# Side-chain recognition between a minibinder and a glutathione S-transferase

The target was a glutathione S-transferase from Arthrodermataceae.

Target sequence: MAPRDIKPLVLYGIYPTANPVKVAIILEILNIPYELKSTDFRQCKEPEYLAINPNGRCPAIHDPNTGIYLWESGAIVEYLVDEYDKENAISFSSLHEKYHLRQWLHFQVSGQGPYIGQFSWFKWYHVEKFPSAVDRYAKETRRVMGVVDLGLKDKEWLVGGKMTYADICLVPWFFWAKRIGGDEWYAEQVSELPNFQKWWNKIIEVPKIKEFCAGIAQFDPSYVPKDVLDRLNNKTA

Starting minibinder: MKFSKLSDEELEELLEKLSKMSLEEIQSYLKSAGAKTNLELMMIWYLAKMIKNGYKKTKERSINILRAIN

The predicted pose of the binder on its target:
Amino acid sequence: MAPRDIKPLVLYGIYPTANPVKVAIILEILNIPYELKSTDFRQCKEPEYLAINPNGRCPAIHDPNTGIYLWESGAIVEYLVDEYDKENAISFSSLHEKYHLRQWLHFQVSGQGPYIGQFSWFKWYHVEKFPSAVDRYAKETRRVMGVVDLGLKDKEWLVGGKMTYADICLVPWFFWAKRIGGDEWYAEQVSELPNFQKWWNKIIEVPKIKEFCAGIAQFDPSYVPKDVLDRLNNKTA
Amino acid sequence: MKFSKLSDEELEELLEKLSKMSLEEIQSYLKSAGAKTNLELMMIWYLAKMIKNGYKKTKERSINILRAIN
């Protein structure tokens, strides 16, 4: 089918970090035209960006077709599905399935992303080394993988009989966890979770997911500038 | 030009040349040289900032990204 005749959306992001990649994968799978707006850790705190997103993080979008500026990657995903997935390619419209999709999205936003974020913070960025904090968030990551494993019992996909945004939105952050903990550590966790393993091995081969998560594997923690790190650790210049 | 067909030595020379450009010039060069997809554009933005932050510290990773662009 030919591309939709719509104005390209704008995706603000620090690339290739997990939440901007999450949104990009949804845009790609739905064939939504979009342009990238590269933002960095300093620009996210400047007045121009804060006017769009008071949380000062990425991603955010602008949709010129509707006029909306929107932040929070979970809200962005729901918006894109509601406005652009009328054929339910990665969603459902039935009451139960719709809210089970939202259930998993809220879990990703509240229970997966932030805790893997803390895993990276204490591993790479915190001013002091706290091995117990690193261990805490590695174990929480493993627990979250276990929740997904249980949710996949006797199923191929988390909701209904096909891949949806419930599945897709979890993948960039688990790939991030793999980057933080290392390939061997991650493979060990996966080997203990048979439903997760079957799901993971399948979903990471989906072309748009594979392609966009490959960028996360190239992320270098030194990309965060020293002065930004000092500010985030409550040091002043 | 196909970055994936260049030797490590040729790519190192390219990185040195790019390091002397402004951020905007690096982004424009890389975009015109091969960027056709939003994935490639994402990697260009990341690479351009790594080059300006000191590409020699991240040389191997920068070479890998160049080859991935095209």

All structures and effects on binding described here were computed, so they are plausible estimates and not measurements.

1. The mutant M42Y/M43Y was predicted to be neutral. Binder Tyr42 kept the methionine's contacts with target Tyr15, Leu36 and Phe212 and added Ala24, while binder Tyr43 touched target Tyr15 as well as Gly215. The surface apparently had room for both rings without rewarding them, and the starting design remained the current lead.

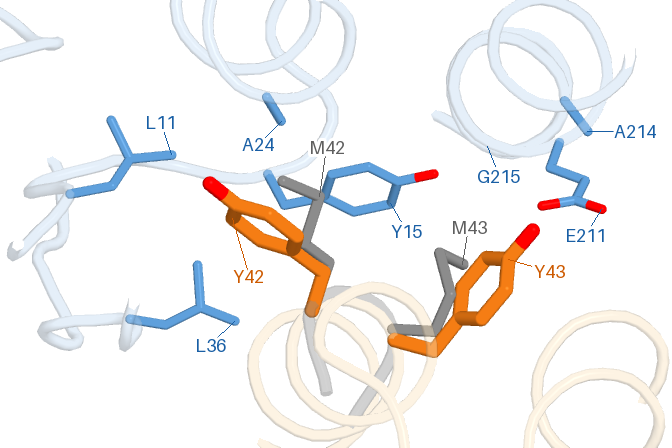
M42Y/M43Y near target Tyr15, Ala24, Leu36 and Gly215, with old side chains in gray, new ones in orange and target residues in blue. In every panel, a dashed line is a polar contact in that particular model; only those that persist from model to model count as bonds in the text.

2. W45D/A68L was predicted to be highly advantageous and became the current lead. In the binder's third helix, Trp45 had rested against target Leu36 and Ser38, whereas Asp45 hydrogen-bonded to that serine, as binder Lys49 now did too. Leu68, in the fourth helix, only grazed target Gln218. Polar pairing with the target strand seemed the likelier source of the gain, though neither mutation was tested alone.

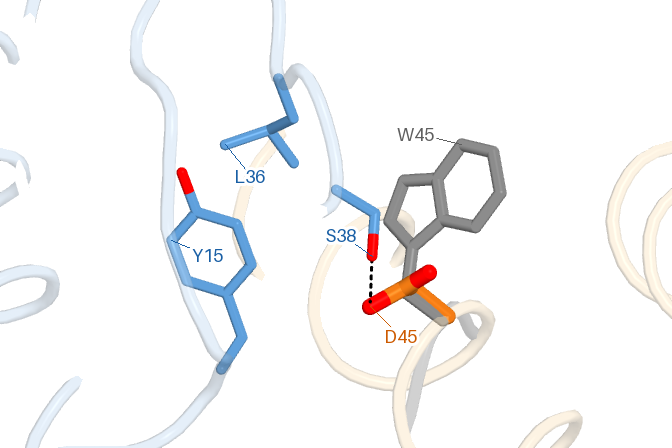
W45D beside target Tyr15, Leu36 and Ser38.

3. N38A/K49A was predicted to be severely damaging. Binder loop residue 38 still touched target Tyr34, and Ala49 still met target Tyr223, but the lysine's hydrogen bond to target Ser38 was gone. A methyl group cannot replace that donor, which may explain the decline.

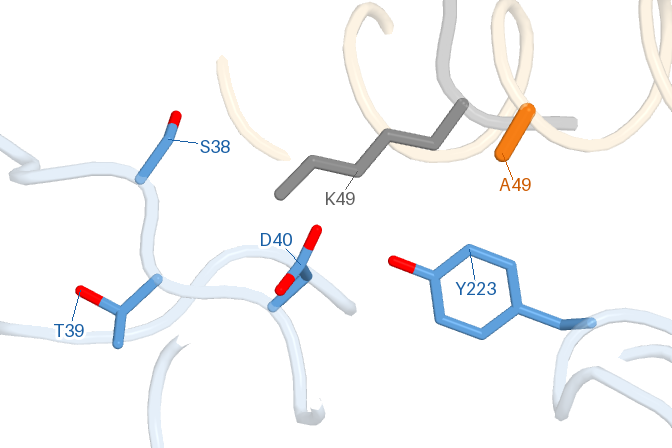
K49A with target Ser38, Asp40 and Tyr223.

4. The pair L41K/K49D was predicted to be very harmful. Binder residue 41 stayed at the margin of target Leu36. Asp49 exchanged the bond to target Ser38 for bonds to Tyr15 and Tyr223, while binder Met43, Tyr46 and Thr58 lost packing contacts. A carboxylate near target Asp40 and the binder's own Asp45 plausibly cost more than the new bonds returned.

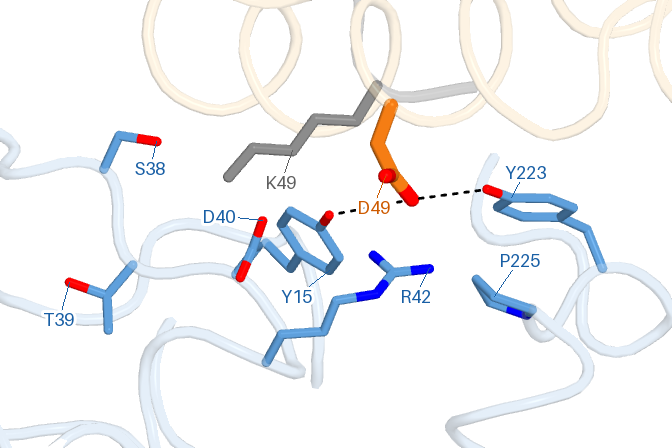
K49D among target Tyr15, Ser38, Asp40 and Tyr223.

5. A strongly deleterious effect was predicted for M42Q/Y46D. In the current lead, Met42 lay against target Tyr15, Leu36 and Phe212, and Tyr46 against target Tyr15, Pro16, Phe219 and Tyr223. The mutant could not be placed reliably, presumably because polar groups were poor partners for these largely nonpolar surfaces.

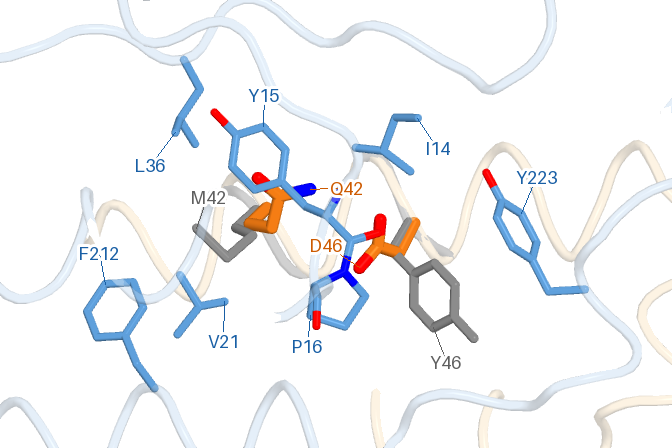
M42Q/Y46D laid onto the current lead's pose, near target Tyr15, Pro16, Leu36, Phe212 and Tyr223.

6. N38V/L41R was predicted to be beneficial, and both mutations were carried forward. Val38 preserved the contact with target Tyr34. Where Leu41 had scarcely reached target Leu36, the longer, positive Arg41 formed a salt bridge with target Glu35. Binder Lys49 also paired with target Asp40, so better charge matching may have outweighed the loss of binder Met43's contact with target Gly215.

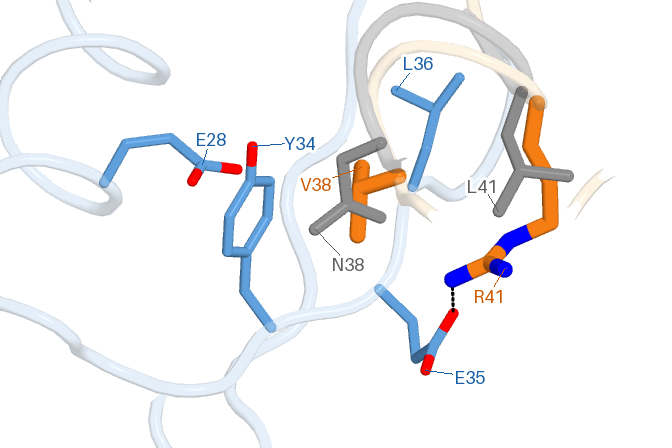
N38V/L41R alongside target Tyr34, Glu35 and Leu36.

7. The mutant K57I/L68I was predicted to be harmful. Binder residue 57 made only glancing contact before and after. Leu68 had by now settled against target Ala214, which the β-branched Ile68 merely brushed, and binder Lys49 and Thr58 lost their packing against target Tyr223 and Asp220, respectively. New contacts from binder Met43 and Tyr55 apparently did not compensate.

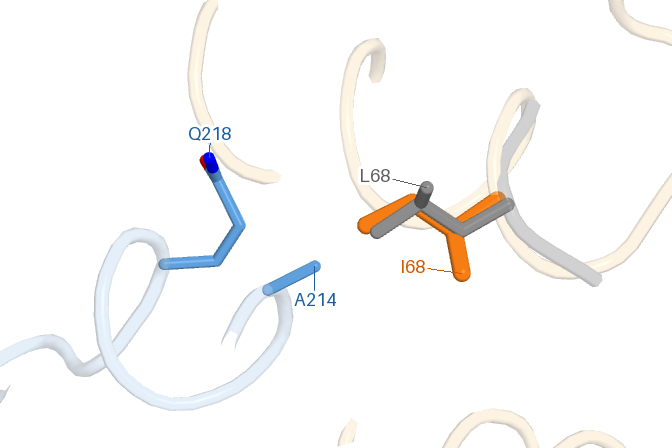
L68I near target Ala214 and Gln218.

8. L39M/Y46W was predicted to be markedly damaging. Met39 retained the leucine's contacts with target Tyr15, Glu211 and Phe212. Trp46 still lay among the target's aromatic rings but lacked the tyrosine's hydrogen bonds to the backbone of target Gln218 and Asp220. The bulkier indole may have fitted poorly, although the contacts alone did not explain so large an effect.

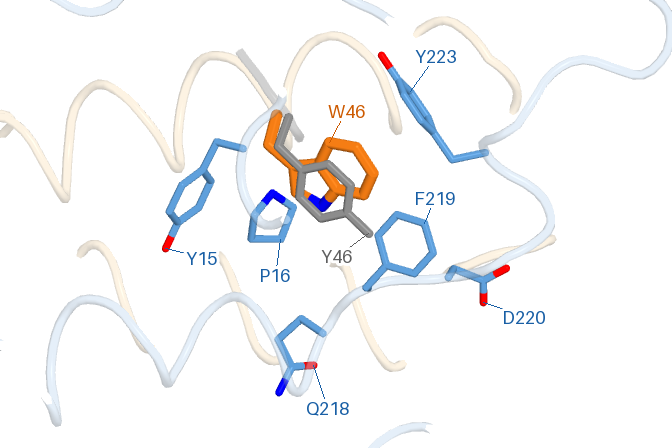
Y46W with target Tyr15, Pro16, Gln218, Asp220 and Tyr223.

9. For M42Y/K49N, the predicted effect was strongly deleterious. Tyr42 held only target Leu36, giving up Tyr15 and Phe212, and the short, uncharged Asn49 lost both the hydrogen bond to target Ser38 and the salt bridge to Asp40. Since Tyr42 had been tolerated in mutant 1, albeit in another background, suspicion fell mainly on removal of the lysine.

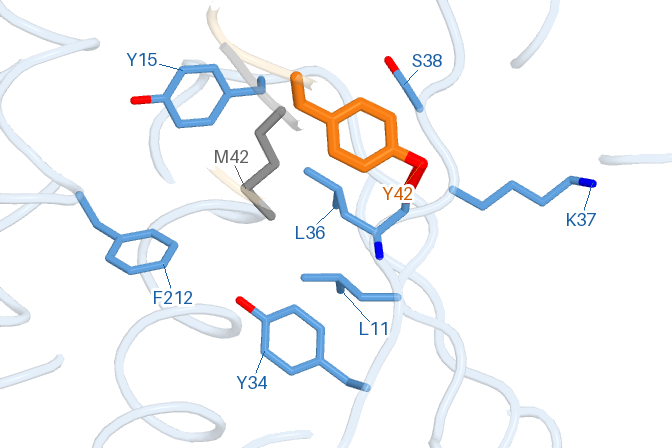
M42Y near target Tyr15, Leu36 and Phe212.

10. A35P/M42D was predicted to be very harmful, and no dependable binding arrangement emerged. Ala35, in a binder loop, had made no lasting target contact, whereas Met42 had occupied the patch formed by target Tyr15, Leu36 and Phe212. Burying a charge there was probably costly, though proline might also have distorted the loop.

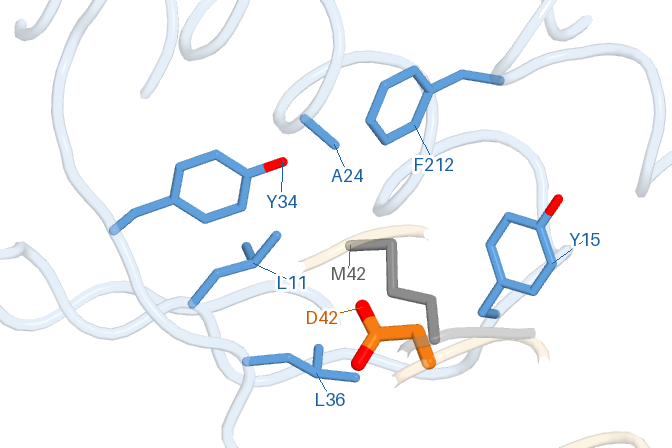
M42D superimposed on the current lead's pose, with target Tyr15, Leu36 and Phe212.

11. The combination L39S/M42F was predicted to be deleterious. Ser39 gained a hydrogen bond to target Glu211 but no longer touched Tyr15. Phe42 kept the methionine's partners and added target Tyr34, while binder Leu68 lost its hold on target Ala214. The rigid ring may have shifted the binder, but these mixed changes gave no clear cause.

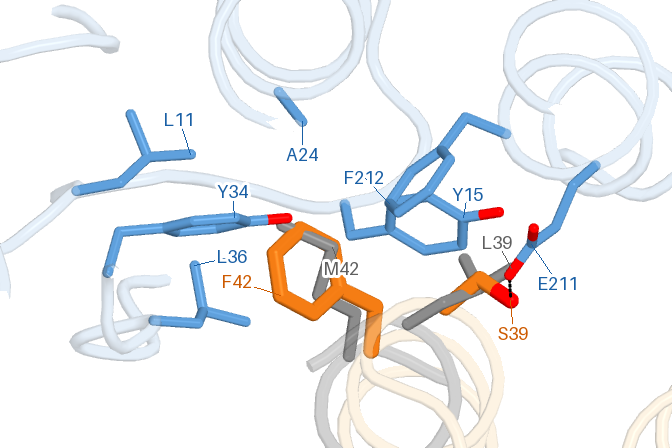
L39S/M42F among target Tyr15, Tyr34, Leu36, Glu211 and Phe212.

12. V38L/L39H was predicted to be severely damaging. Leu38 touched target Tyr34 as valine had, and His39 kept the former packing while adding hydrogen bonds to target Tyr15 and Glu211. The contacts did not account for the result. One possibility was that the new bonds failed to repay the cost of stripping water from a bulky polar ring.

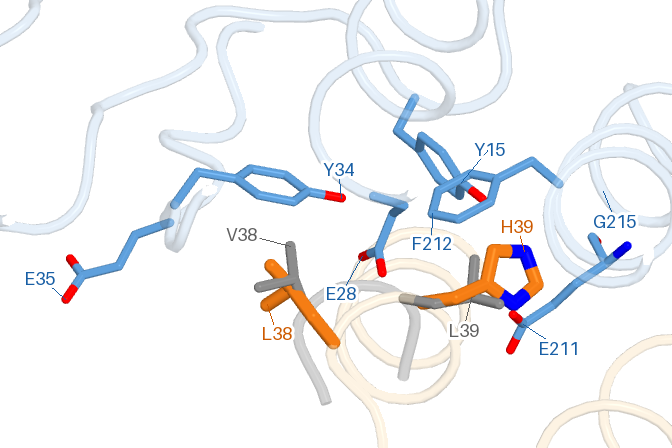
V38L/L39H beside target Tyr15, Tyr34, Glu211 and Phe212.

13. A harmful effect was predicted for V38N/M42S. Asn38 added a hydrogen bond to the backbone of target Tyr34, and Ser42 made one to that of target Tyr15. Serine, however, no longer reached target Leu36 or Phe212, suggesting that nonpolar coverage at binder position 42 was worth more than these bonds.

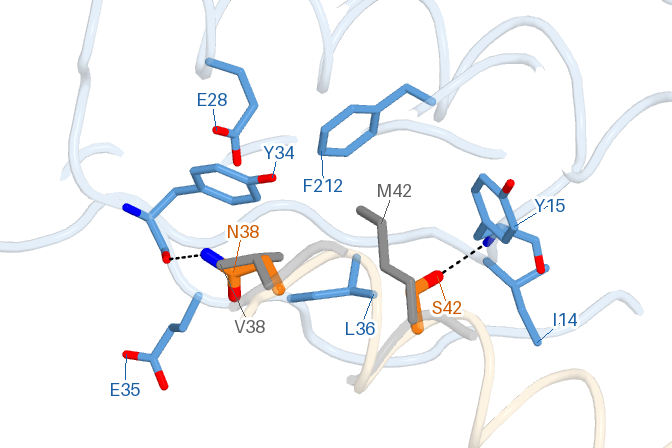
V38N/M42S with target Tyr15, Tyr34, Leu36 and Phe212.

14. M42L/Y46I was predicted to be highly deleterious, and the mutant's position on the target was uncertain. Both side chains were hydrophobic, so that property alone seemed insufficient. Branched residues may have reproduced neither the flexible reach of Met42 toward target Leu36 and Phe212 nor the flat face that Tyr46 offered to target Pro16 and Tyr223.

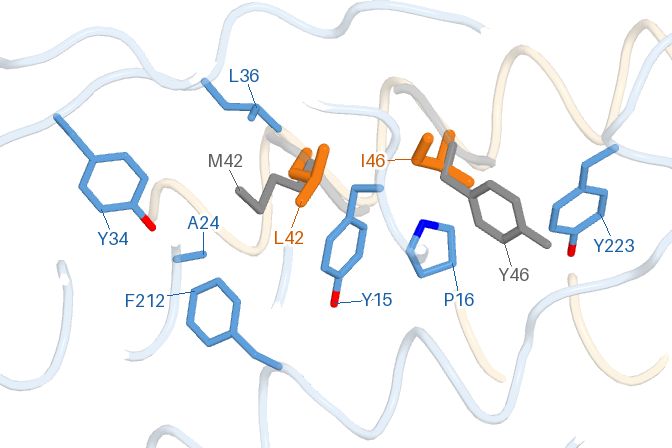
M42L/Y46I near target Tyr15, Pro16, Leu36, Phe212 and Tyr223.

15. The mutant R41K/M42D was predicted to be very damaging and gave no trustworthy complex. Lysine conserved the charge with which Arg41 had engaged target Glu35, whereas aspartate put a charge where Met42 had met target Tyr15, Leu36 and Phe212. Together with mutant 10, this pointed to Asp42 as the probable cause.

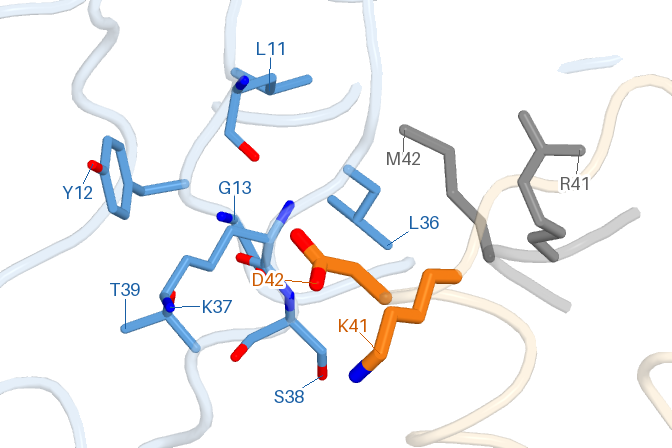
R41K/M42D overlaid on the current lead's pose, near target Leu11, Leu36, Lys37 and Ser38.

16. Y46F/R61Q was predicted to be tolerated, leaving the current lead unchanged. Phe46 gave up the hydrogen bonds to the target backbone but kept the ring's contacts and added target Gly215, Gln218 and Phe219. Gln61 stayed against target Gln218, losing the salt bridge to Asp220 but also removing a like charge from beside target Arg179. Gains and losses may have cancelled, and the ring at binder position 46 appeared more important than its hydroxyl.

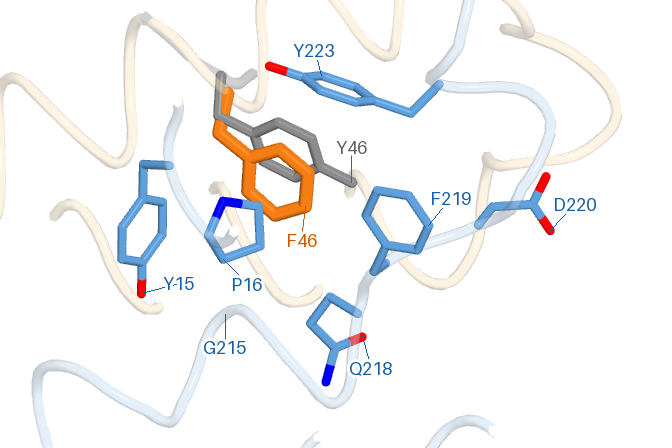
Y46F among target Tyr15, Pro16, Gln218, Phe219 and Tyr223.

17. V38N/L39A was predicted to be helpful and became the current lead. Asn38 still touched target Tyr34, and Ala39 kept target Glu211 and Phe212 while releasing Tyr15. Binder Met42 now reached target Pro16 and binder Tyr46 regained target Phe219, although the salt bridge from binder Lys49 to target Asp40 lapsed. The smaller residue may have let the third helix settle better, but its effect was not separated from that of the restored asparagine.

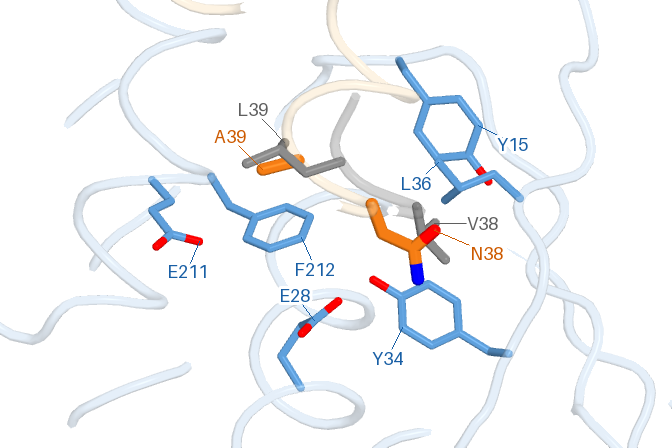
V38N/L39A with target Tyr15, Tyr34, Glu211 and Phe212.

18. N38M/R61G was predicted to be damaging. Met38 extended from target Tyr34 to Leu36 and Phe212, but Gly61 lost the arginine's hold on target Asp220 and hardly met Gln218. Binder Met42 also parted from target Pro16. Loss of the arginine's packing, along with glycine's tendency to loosen a helix, plausibly outweighed the added loop contacts.

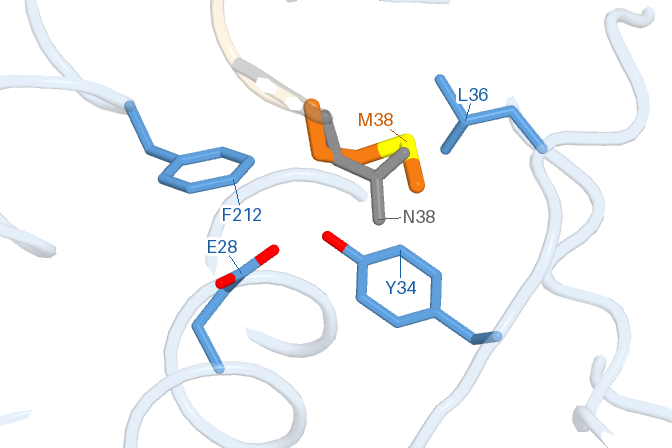
N38M beside target Tyr34, Leu36 and Phe212.

The best design overall was mutant 17, which differed from the start by L39A/L41R/W45D/A68L. Together these mutations were predicted to be highly advantageous, and the interface was modelled with confidence.

Final minibinder: MKFSKLSDEELEELLEKLSKMSLEEIQSYLKSAGAKTNAERMMIDYLAKMIKNGYKKTKERSINILRLIN

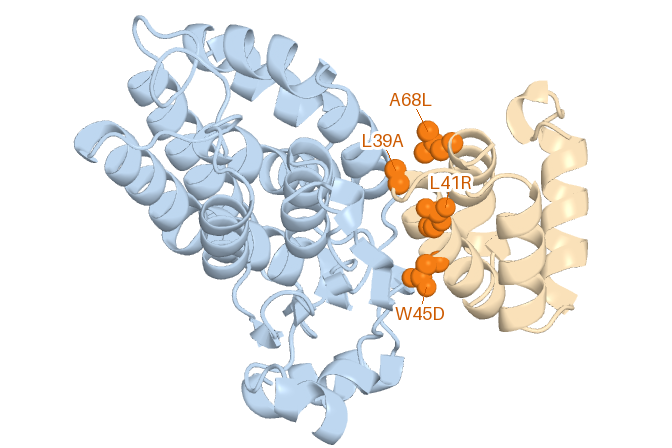
The whole final complex, with the target in pale blue, the binder in pale orange and the side chains of L39A/L41R/W45D/A68L as orange spheres.

The predictions favored an interface carried by the binder's third helix. Position 42 suited a long, flexible nonpolar residue, methionine, against target Tyr15, Pro16, Leu36 and Phe212, though tyrosine was tolerated in one pairing. Position 46 suited tyrosine or phenylalanine against target Pro16, Phe219 and Tyr223. Beside this core, the favored arrangement had binder Asp45 and Lys49 hydrogen-bonded to target Ser38, and a small Ala39 against target Glu211 and Phe212.

In the binder's fourth helix, the predictions favored a long polar side chain at position 61 against target Gln218, and leucine at 68 against target Ala214. Binder Arg41 accompanied a gain, although its salt bridge to target Glu35 was not among the final contacts. The disfavored mutants carried aspartate, glutamine or serine at 42, a nonaromatic residue or tryptophan at 46, a replacement for Lys49, a polar residue at 39 or glycine at 61. Because mutations always came in pairs, these preferences remained inferences, but extra hydrogen bonds repeatedly failed to improve predicted binding when they came with a poorer match in shape, polarity or charge.